The surface this binder covers mixes exposed phenylalanines with acidic residues, basic residues and histidines, so a good partner has to offer both greasy and polar side chains. It belongs to Damage-inducible protein DinB from Bacteroidota, and the binder is a 69-residue minibinder. Nothing described here has been made or tested in a laboratory: the structures are computed, and every effect on binding is a prediction.

Target sequence: MRITPTFSTLFALMITANFALAQTDNSTLIVDWERAKAYTLEYMEAMPEESYSLQPTPEMRSFAQQMLHLTDGNYGFAANALGVESPSGFGDNEKVEDQSKANVIKLVTDGYDFIINAIKDSDPAKMGEKVTLFGRFEMSRKMALAKGFEHQTHHRGQTTVYLRLAGVTPPQEKLF
Starting binder sequence: ESPPRLSRSESAAEAFEAYQEQVKELLKRIKEANKKDDDNGEKSKELARELKELEDKMADMMIDYFMDN

In the starting model, two binder helices carry most of the interface. On the first, Ala12, Ala13 and Phe16 rest against the target's Phe90, while the side chain of Arg8 hydrogen-bonds to the backbone of the target's Glu59. On the second, Asp60 forms a salt bridge with target Arg136, Ile63 sits against target Arg136 and Phe137, and Tyr65 combines contact with Phe90 and hydrogen bonds to His69, Asp72 and Glu94 of the target. At the binder's tail, Asp68 pairs with target Arg61, and Asn69 hydrogen-bonds to target His154 and Gln158. This is the first working design; each candidate below is compared with the working design of its moment.

The first candidate carries three substitutions at the end of the binder: Met67 to Ile, Asp68 to Pro and Asn69 to Arg. It is predicted to bind worse, and the working design stays as it is. Before the change, Met67 touches target Phe137, Asp68 holds target Arg61, and Asn69 bonds to target His154 and Gln158. The model cannot place the new version reliably, so its contacts explain little. One plausible factor is that proline lacks the negative charge that Asp68 offers Arg61.

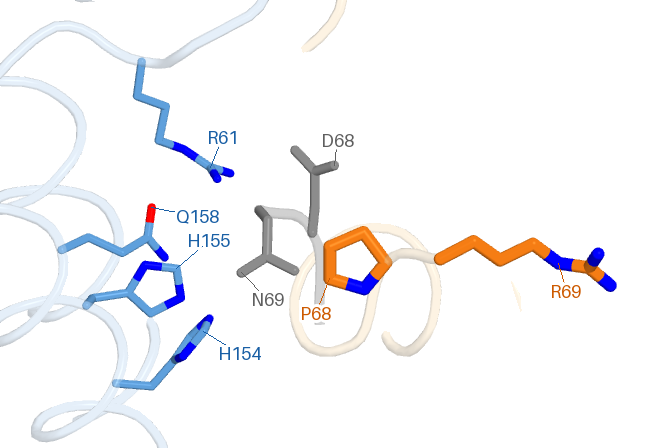
Close-up of Asp68 to Pro and Asn69 to Arg, with the old side chains in gray, the new ones in orange and target residues Arg61, His154, His155 and Gln158 in blue. Only one of the repeated predictions is pictured each time, with dashes for its possible hydrogen bonds; only those that persist from model to model count as bonds in the text.

Another candidate pairs Arg8 to Asp on the first helix with Asp68 to His in the tail. The pair is predicted to be neutral, and neither substitution is kept. Asp8 loses the hydrogen bond to the backbone of target Glu59 and finds no lasting partner. His68 keeps its backbone hydrogen bond to target Arg61 but gives up the salt bridge. Losing both side-chain interactions might be expected to cost more, and the contacts do not show what compensates.

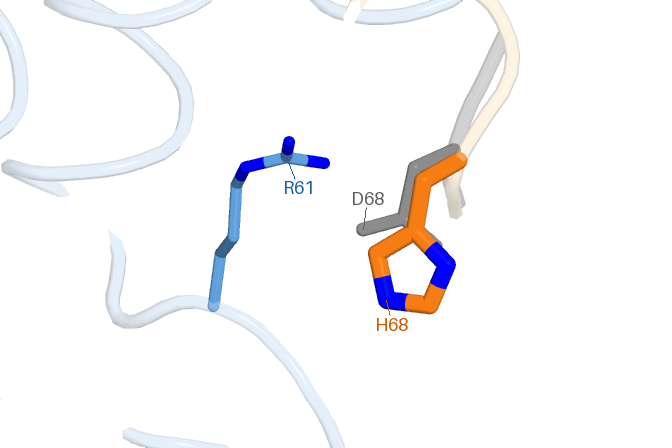
Close-up of Asp68 to His beside target residue Arg61.

On the second helix and in the tail, the following candidate has Tyr65 to Glu and Asp68 to Phe. Predicted affinity decreases sharply, so the working design is unchanged. Tyr65 had touched target Phe90 and Gly91 while hydrogen-bonding to His69, Asp72 and Glu94. No dependable placement emerges for the new version. A likely contributor is charge: Glu65 would bring a negative group to a spot where the target already has Asp72 and Glu94.

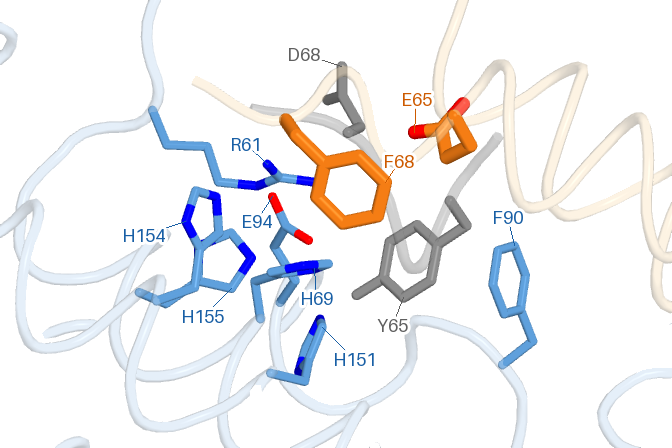
Close-up of Tyr65 to Glu and Asp68 to Phe, with target residues Arg61, His69, Phe90, Glu94, His151, His154 and His155.

Next come Ala13 to Phe on the first helix and Met62 to Gln on the second. Together they are predicted to be strongly beneficial, and both enter the working design. Ala13 touched only target Phe90; Phe13 also reaches Gly91, Glu94 and Lys95. Gln62 stays against Phe90 but leaves target Phe134. Near the binder's start, Ser2 now meets target Glu59, and Arg5 gains contacts with target Pro58 and Met60. The larger aromatic surface of Phe13 probably helps, though the two substitutions are not tested apart.

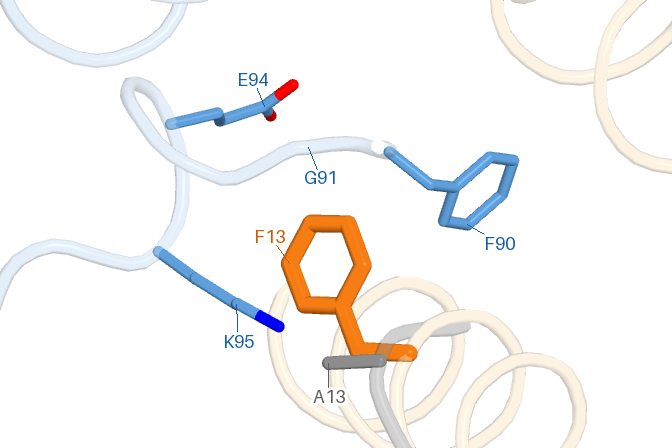
Close-up of Ala13 to Phe, the old binder laid onto the new pose, with target residues Phe90, Gly91, Glu94 and Lys95.

In the loop ahead of the first helix, a candidate combines Ser2 to Pro with Pro4 to Thr. The result is predicted to be neutral, and the working design keeps Ser2 and Pro4. Pro2 rests on target Glu59 just as Ser2 does, and Thr4 only grazes target Pro58 and Glu59, as Pro4 did. With the contacts essentially preserved, a flat outcome is unsurprising.

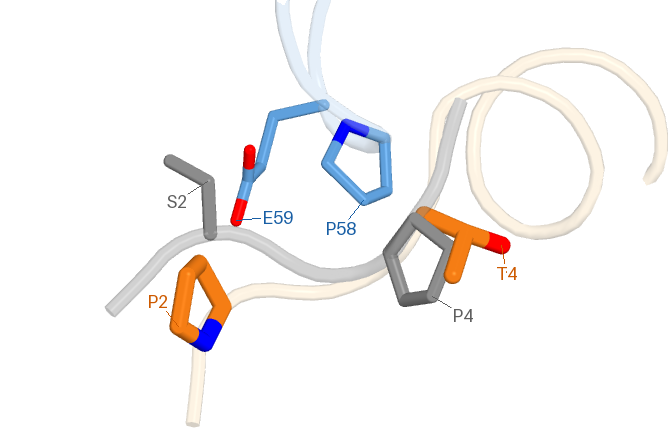
Close-up of Ser2 to Pro and Pro4 to Thr, with target residues Pro58 and Glu59.

Two charged residues arrive in the candidate with Pro3 to Lys and Phe13 to Glu. It is predicted to bind worse, and neither is retained. Lys3 has no steady partner on the target. Glu13 gains a salt bridge with target Lys95 but gives up Phe13's contacts with Phe90, Gly91 and Glu94, and it lies close to target Asp92. Repulsion from that like charge may offset the new salt bridge. Contacts of Ser2 and Arg5 with the target's 58–60 stretch disappear as well.

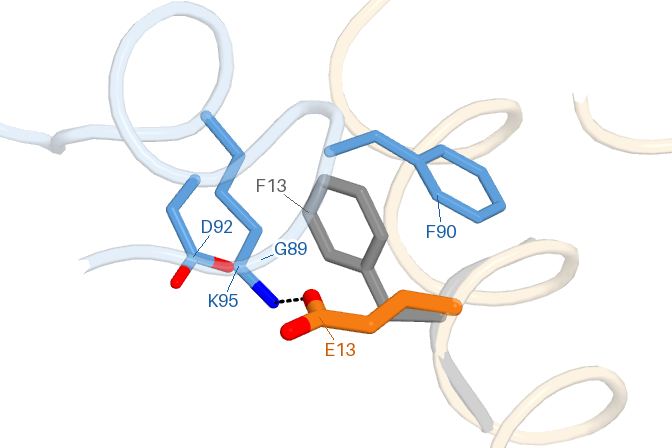
Close-up of Phe13 to Glu, the old binder laid onto the new pose, with target residues Gly89, Phe90, Asp92 and Lys95.

Arg8 to Trp, Phe13 to Met and Asp60 to Glu form another candidate. Predicted affinity decreases, leaving the working design intact. Trp8 settles against nothing on the target, where Arg8 had at least brushed Glu59. Met13 still covers target Phe90, Gly91 and Lys95 but no longer touches Glu94. Glu60, with the same charge as Asp60, preserves the salt bridge to target Arg136. The loss may therefore owe more to the first helix, where Met13 lacks an aromatic ring, than to position 60.

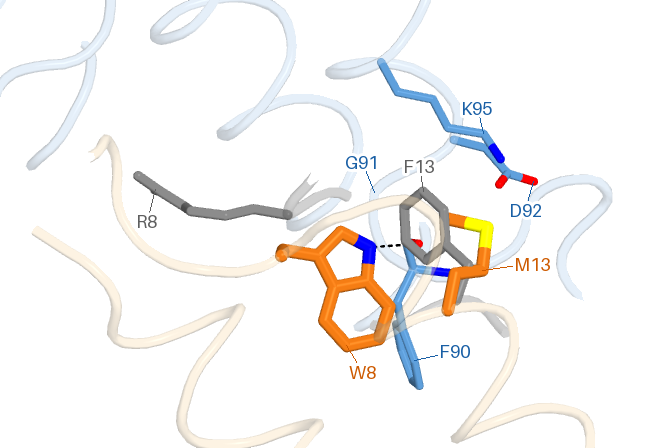
Close-up of Arg8 to Trp and Phe13 to Met, the old binder laid onto the new pose, with target residues Phe90, Gly91, Asp92 and Lys95.

A further triple substitution consists of Phe13 to Thr, Phe16 to Tyr and Asp68 to Leu. It is predicted to be strongly deleterious, and all three are dropped. In the working design, Phe13 and Phe16 both lie against target Phe90, and Asp68 pairs with target Arg61. The candidate has no trustworthy modelled position, so its new contacts cannot be read. Thr13 is smaller and not aromatic, and Leu68 is uncharged; either could contribute to the drop.

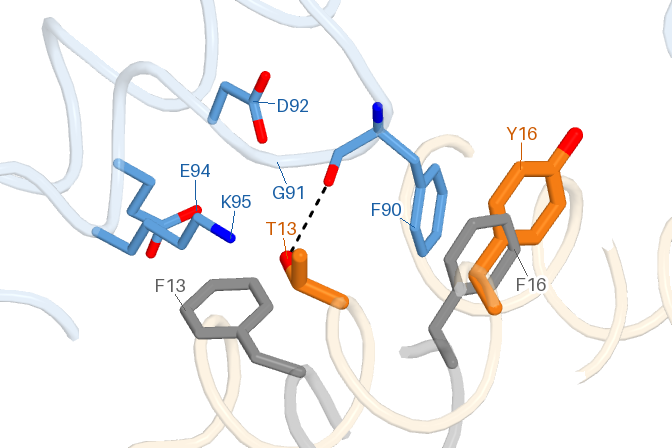
Close-up of Phe13 to Thr and Phe16 to Tyr, with target residues Phe90, Gly91, Asp92, Glu94 and Lys95.

The second helix then receives Ala59 to Gly, Gln62 to Ser and Phe66 to Tyr. Taken together these are predicted to be neutral, and the working design does not take them up. Gly59 and Ser62 make only light contact with the target. Tyr66 remains against target Gly73, Phe134 and His151, and its backbone bonds to His69 as well as His151. Tyrosine keeps the aromatic ring of phenylalanine, which may be why this position tolerates it.

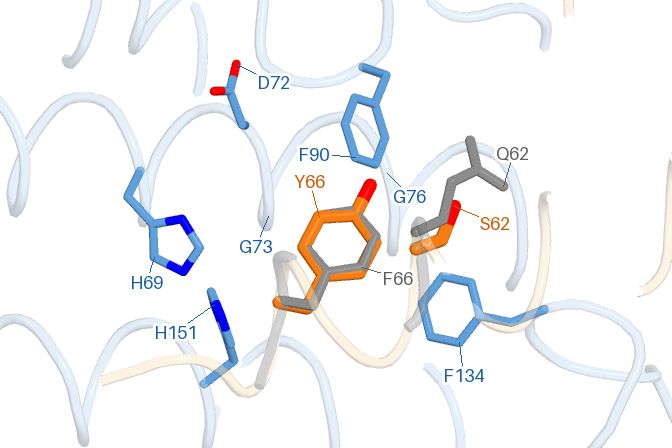
Close-up of Gln62 to Ser and Phe66 to Tyr, with target residues His69, Asp72, Gly73, Gly76, Phe90, Phe134 and His151.

Three substitutions on the first helix come together in one candidate: Arg5 to Ala, Leu6 to Asn and Ser9 to Asn. It is predicted to bind better, and all three join the working design. Arg5 had bonded to the backbone of target Glu59 but also sat near the like-charged Arg61. Ala5 keeps the backbone pairing with target Pro58 and the contact with Met60. Asn6, replacing a leucine without a steady contact, hydrogen-bonds to target Gln65, and Asn9 does so to target Glu94. New polar bonds and less repulsion at Arg61 may both matter; their shares are unknown.

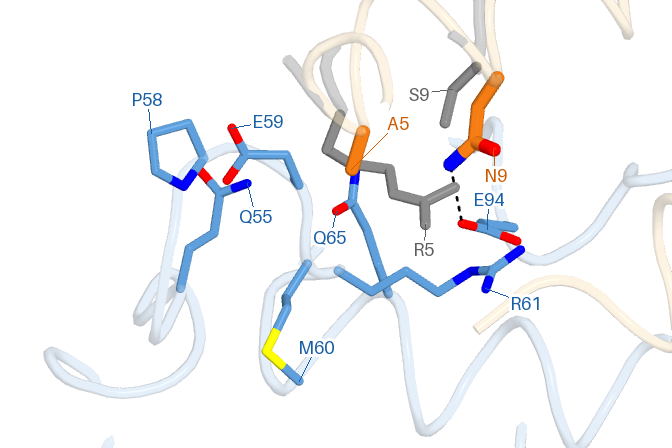
Close-up of Arg5 to Ala and Ser9 to Asn, with target residues Gln55, Pro58, Glu59, Met60, Arg61, Gln65 and Glu94.

One candidate has Ser2 to Glu, Glu17 to Gln and Asp68 to Ser. This combination is predicted to be deleterious, so the working design stands. Glu2 rests against target Glu59, a residue of the same charge. Gln17 loses the salt bridge that Glu17 makes with target Lys95. Ser68 still hydrogen-bonds to target Arg61 but cannot form a salt bridge. All three changes weaken the charge match, a reasonable though unseparated explanation.

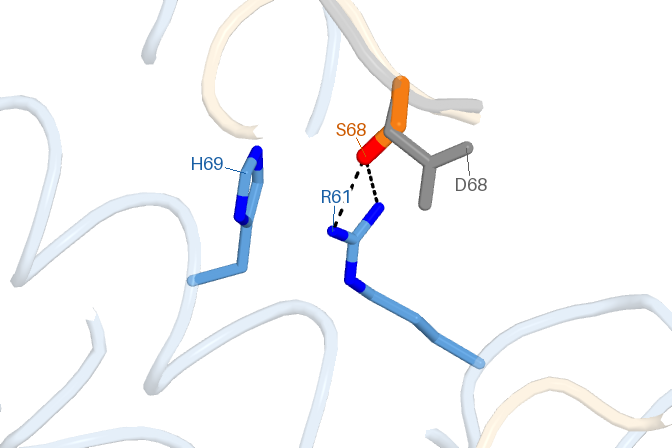
Close-up of Asp68 to Ser, with target residues Arg61 and His69.

Ala59 to Pro on the second helix is joined by Asp68 to Glu in the tail. Predicted affinity falls by a large margin, and neither change is adopted. Pro59 gains contact with target Arg136. Glu68 has the same charge as Asp68, yet the salt bridge to target Arg61 is gone and only the backbone bond remains. Ala5 also loses its contacts with target Pro58 and Met60. Proline fits poorly within a helix, which may account for much of the drop.

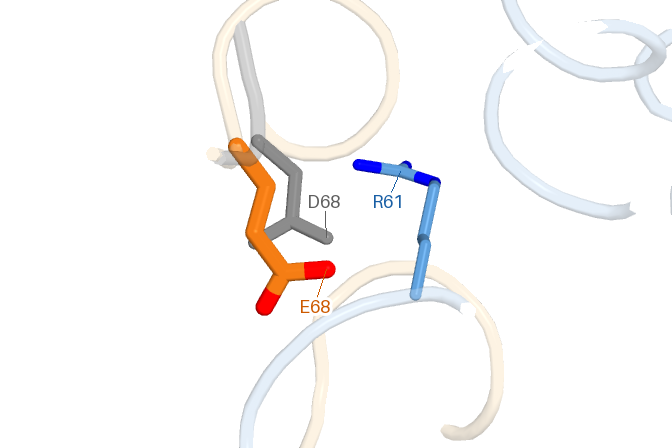
Close-up of Asp68 to Glu beside target residue Arg61.

Glu17 to Gln returns in a candidate with Ala59 to Gly. It is predicted to bind worse, and the working design is retained. Gln17 merely brushes target Lys95 in place of the salt bridge, while Gly59 still grazes target Phe134. Elsewhere, Asn9 loses its hydrogen bond to target Glu94, and Met67 leaves target Phe137. The missing negative charge at position 17 is one plausible cause, but glycine's added flexibility in the helix could be another.

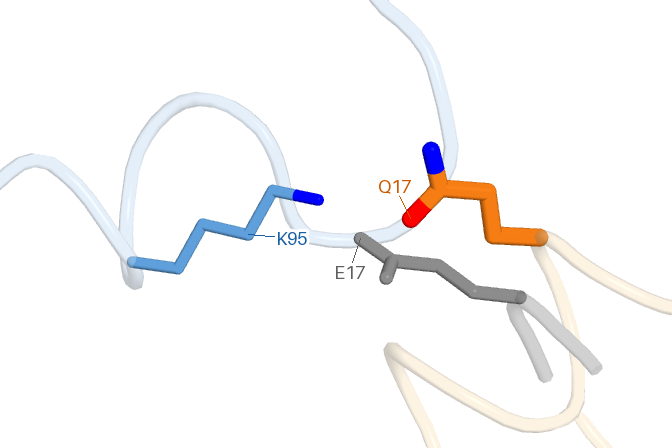
Close-up of Glu17 to Gln beside target residue Lys95.

Phe13 to Trp, Phe16 to Trp and Tyr65 to Ile make up another candidate. Predicted affinity decreases, and none of them carries forward. Trp13 covers target Phe90, Gly91 and Lys95 but not Glu94, and Trp16 stays against Phe90. Ile65 keeps only the Phe90 contact, losing the hydrogen bonds to target His69, Asp72 and Glu94. Isoleucine's side chain cannot hydrogen-bond, which probably hurts at such a polar spot.

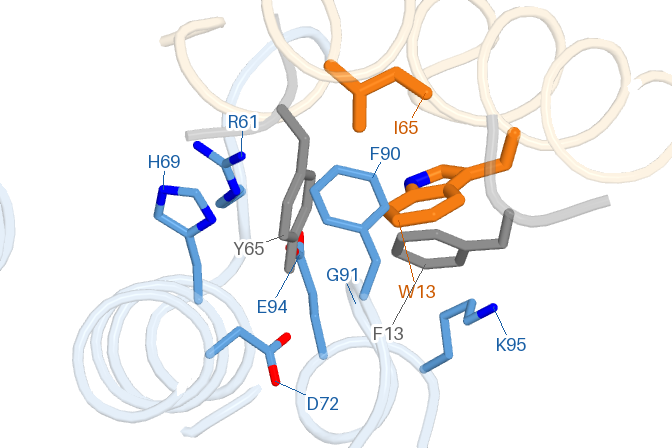
Close-up of Phe13 to Trp and Tyr65 to Ile, with target residues Arg61, His69, Asp72, Phe90, Gly91, Glu94 and Lys95.

Ser2 to Pro and Pro4 to Thr now reappear, this time alongside Ala5, Asn6 and Asn9. In this setting the pair is predicted to be beneficial, and both substitutions enter the working design. Pro2 rests on target Glu59, which Ser2 had only skimmed, and Thr4 makes firmer contact with target Pro58. The salt bridge between Glu17 and target Lys95 disappears, yet the prediction still improves. The fuller loop contacts may explain the gain, and the earlier flat result shows that the effect depends on the surrounding sequence.

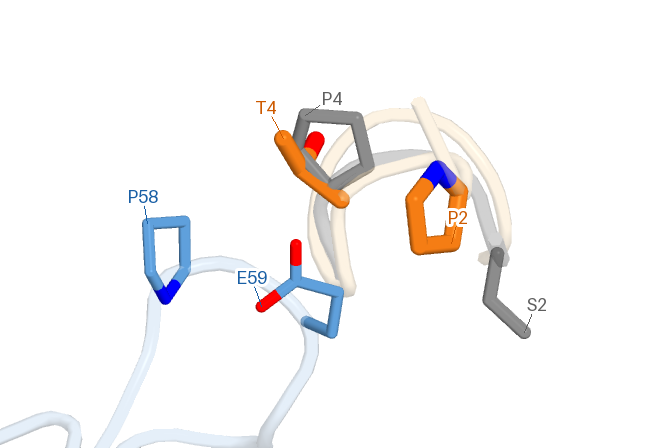
Close-up of Ser2 to Pro and Pro4 to Thr, with target residues Pro58 and Glu59.

A candidate with Met58 to Gln, Asp68 to Ser and Asn69 to Trp alters the second helix and the tail. It is predicted to bind worse, so the working design remains. Position 58 has no steady target contact either way. Ser68 hydrogen-bonds to target Arg61 without a salt bridge. Trp69 moves to target Met60, with backbone bonds to Arg61 and Gln66, and abandons His154 and Gln158. Tryptophan may be too bulky to replace the small, polar asparagine there.

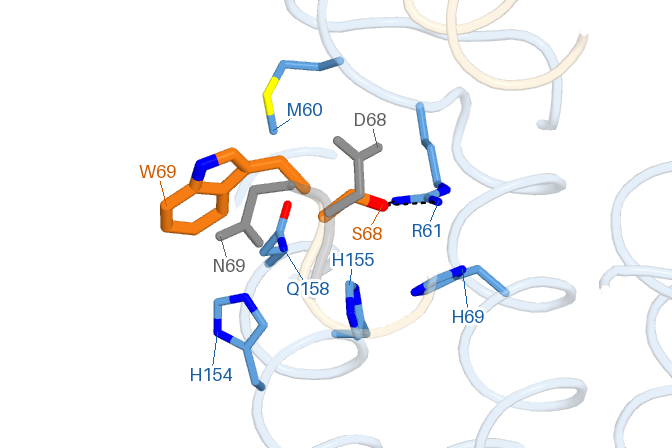
Close-up of Asp68 to Ser and Asn69 to Trp, with target residues Met60, Arg61, His69, His154, His155 and Gln158.

Asp60 to Val and Ile63 to Trp both fall on the second helix. The pair is predicted to be neutral, and the working design keeps Asp60 and Ile63. Val60 loses the salt bridge with target Arg136 and only skims Phe134. Trp63 still lies against target Phe134 and Phe137 but leaves Arg136. Added contacts from Ala59 and Gln62 to Phe134 may balance these losses.

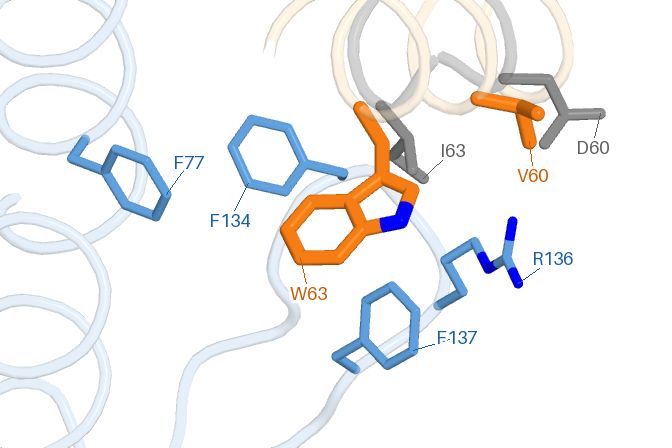
Close-up of Asp60 to Val and Ile63 to Trp, with target residues Phe77, Phe134, Arg136 and Phe137.

The best design overall is therefore the one with Pro2, Thr4, Ala5, Asn6, Asn9, Phe13 and Gln62, and it is predicted to bind far better than the starting binder.

Final binder sequence: EPPTANSRNESAFEAFEAYQEQVKELLKRIKEANKKDDDNGEKSKELARELKELEDKMADMQIDYFMDN

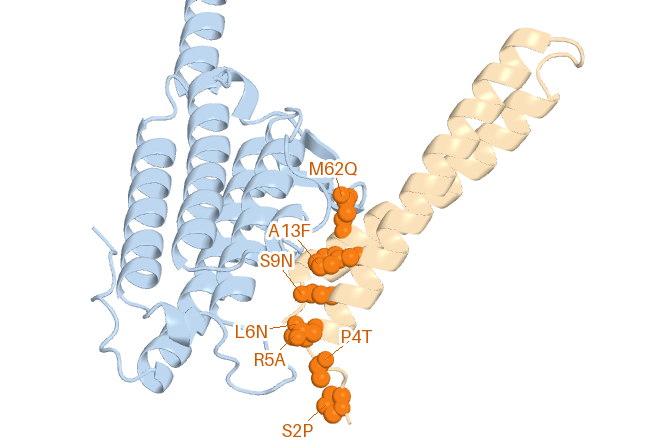
The whole final complex, with the target in pale blue, the binder in pale orange and the side chains that differ from the start as orange spheres.

What the predictions favor on this target is a greasy center with polar partners around it. Position 13 suits phenylalanine, set against target Phe90, Gly91 and Lys95; glutamate, methionine, threonine and tryptophan all appear in weaker candidates, though never alone. Phe16 supports the same area. Position 65 favors tyrosine, which offers both an aromatic ring and hydrogen bonds; glutamate and isoleucine accompany losses. Asn6 and Asn9 supply polar contacts to target Gln65 and Glu94, and a small, uncharged residue at position 5 avoids crowding Arg61 with positive charge.

In the tail, Asp68 and Asn69 are the safer choices, facing target Arg61 and the His154–Gln158 pair, although histidine at 68 is neutral in one combination. Proline at 2 and threonine at 4 help only in the later background. Position 60 seems forgiving, as does Phe66 toward tyrosine. The value of Glu17 is uncertain, since its salt bridge is absent from the best model. Above all, the predictions advise against proline within the second helix, negative charge beside target Asp72, Asp92 and Glu94, and reading a combined result as proof about any single substitution.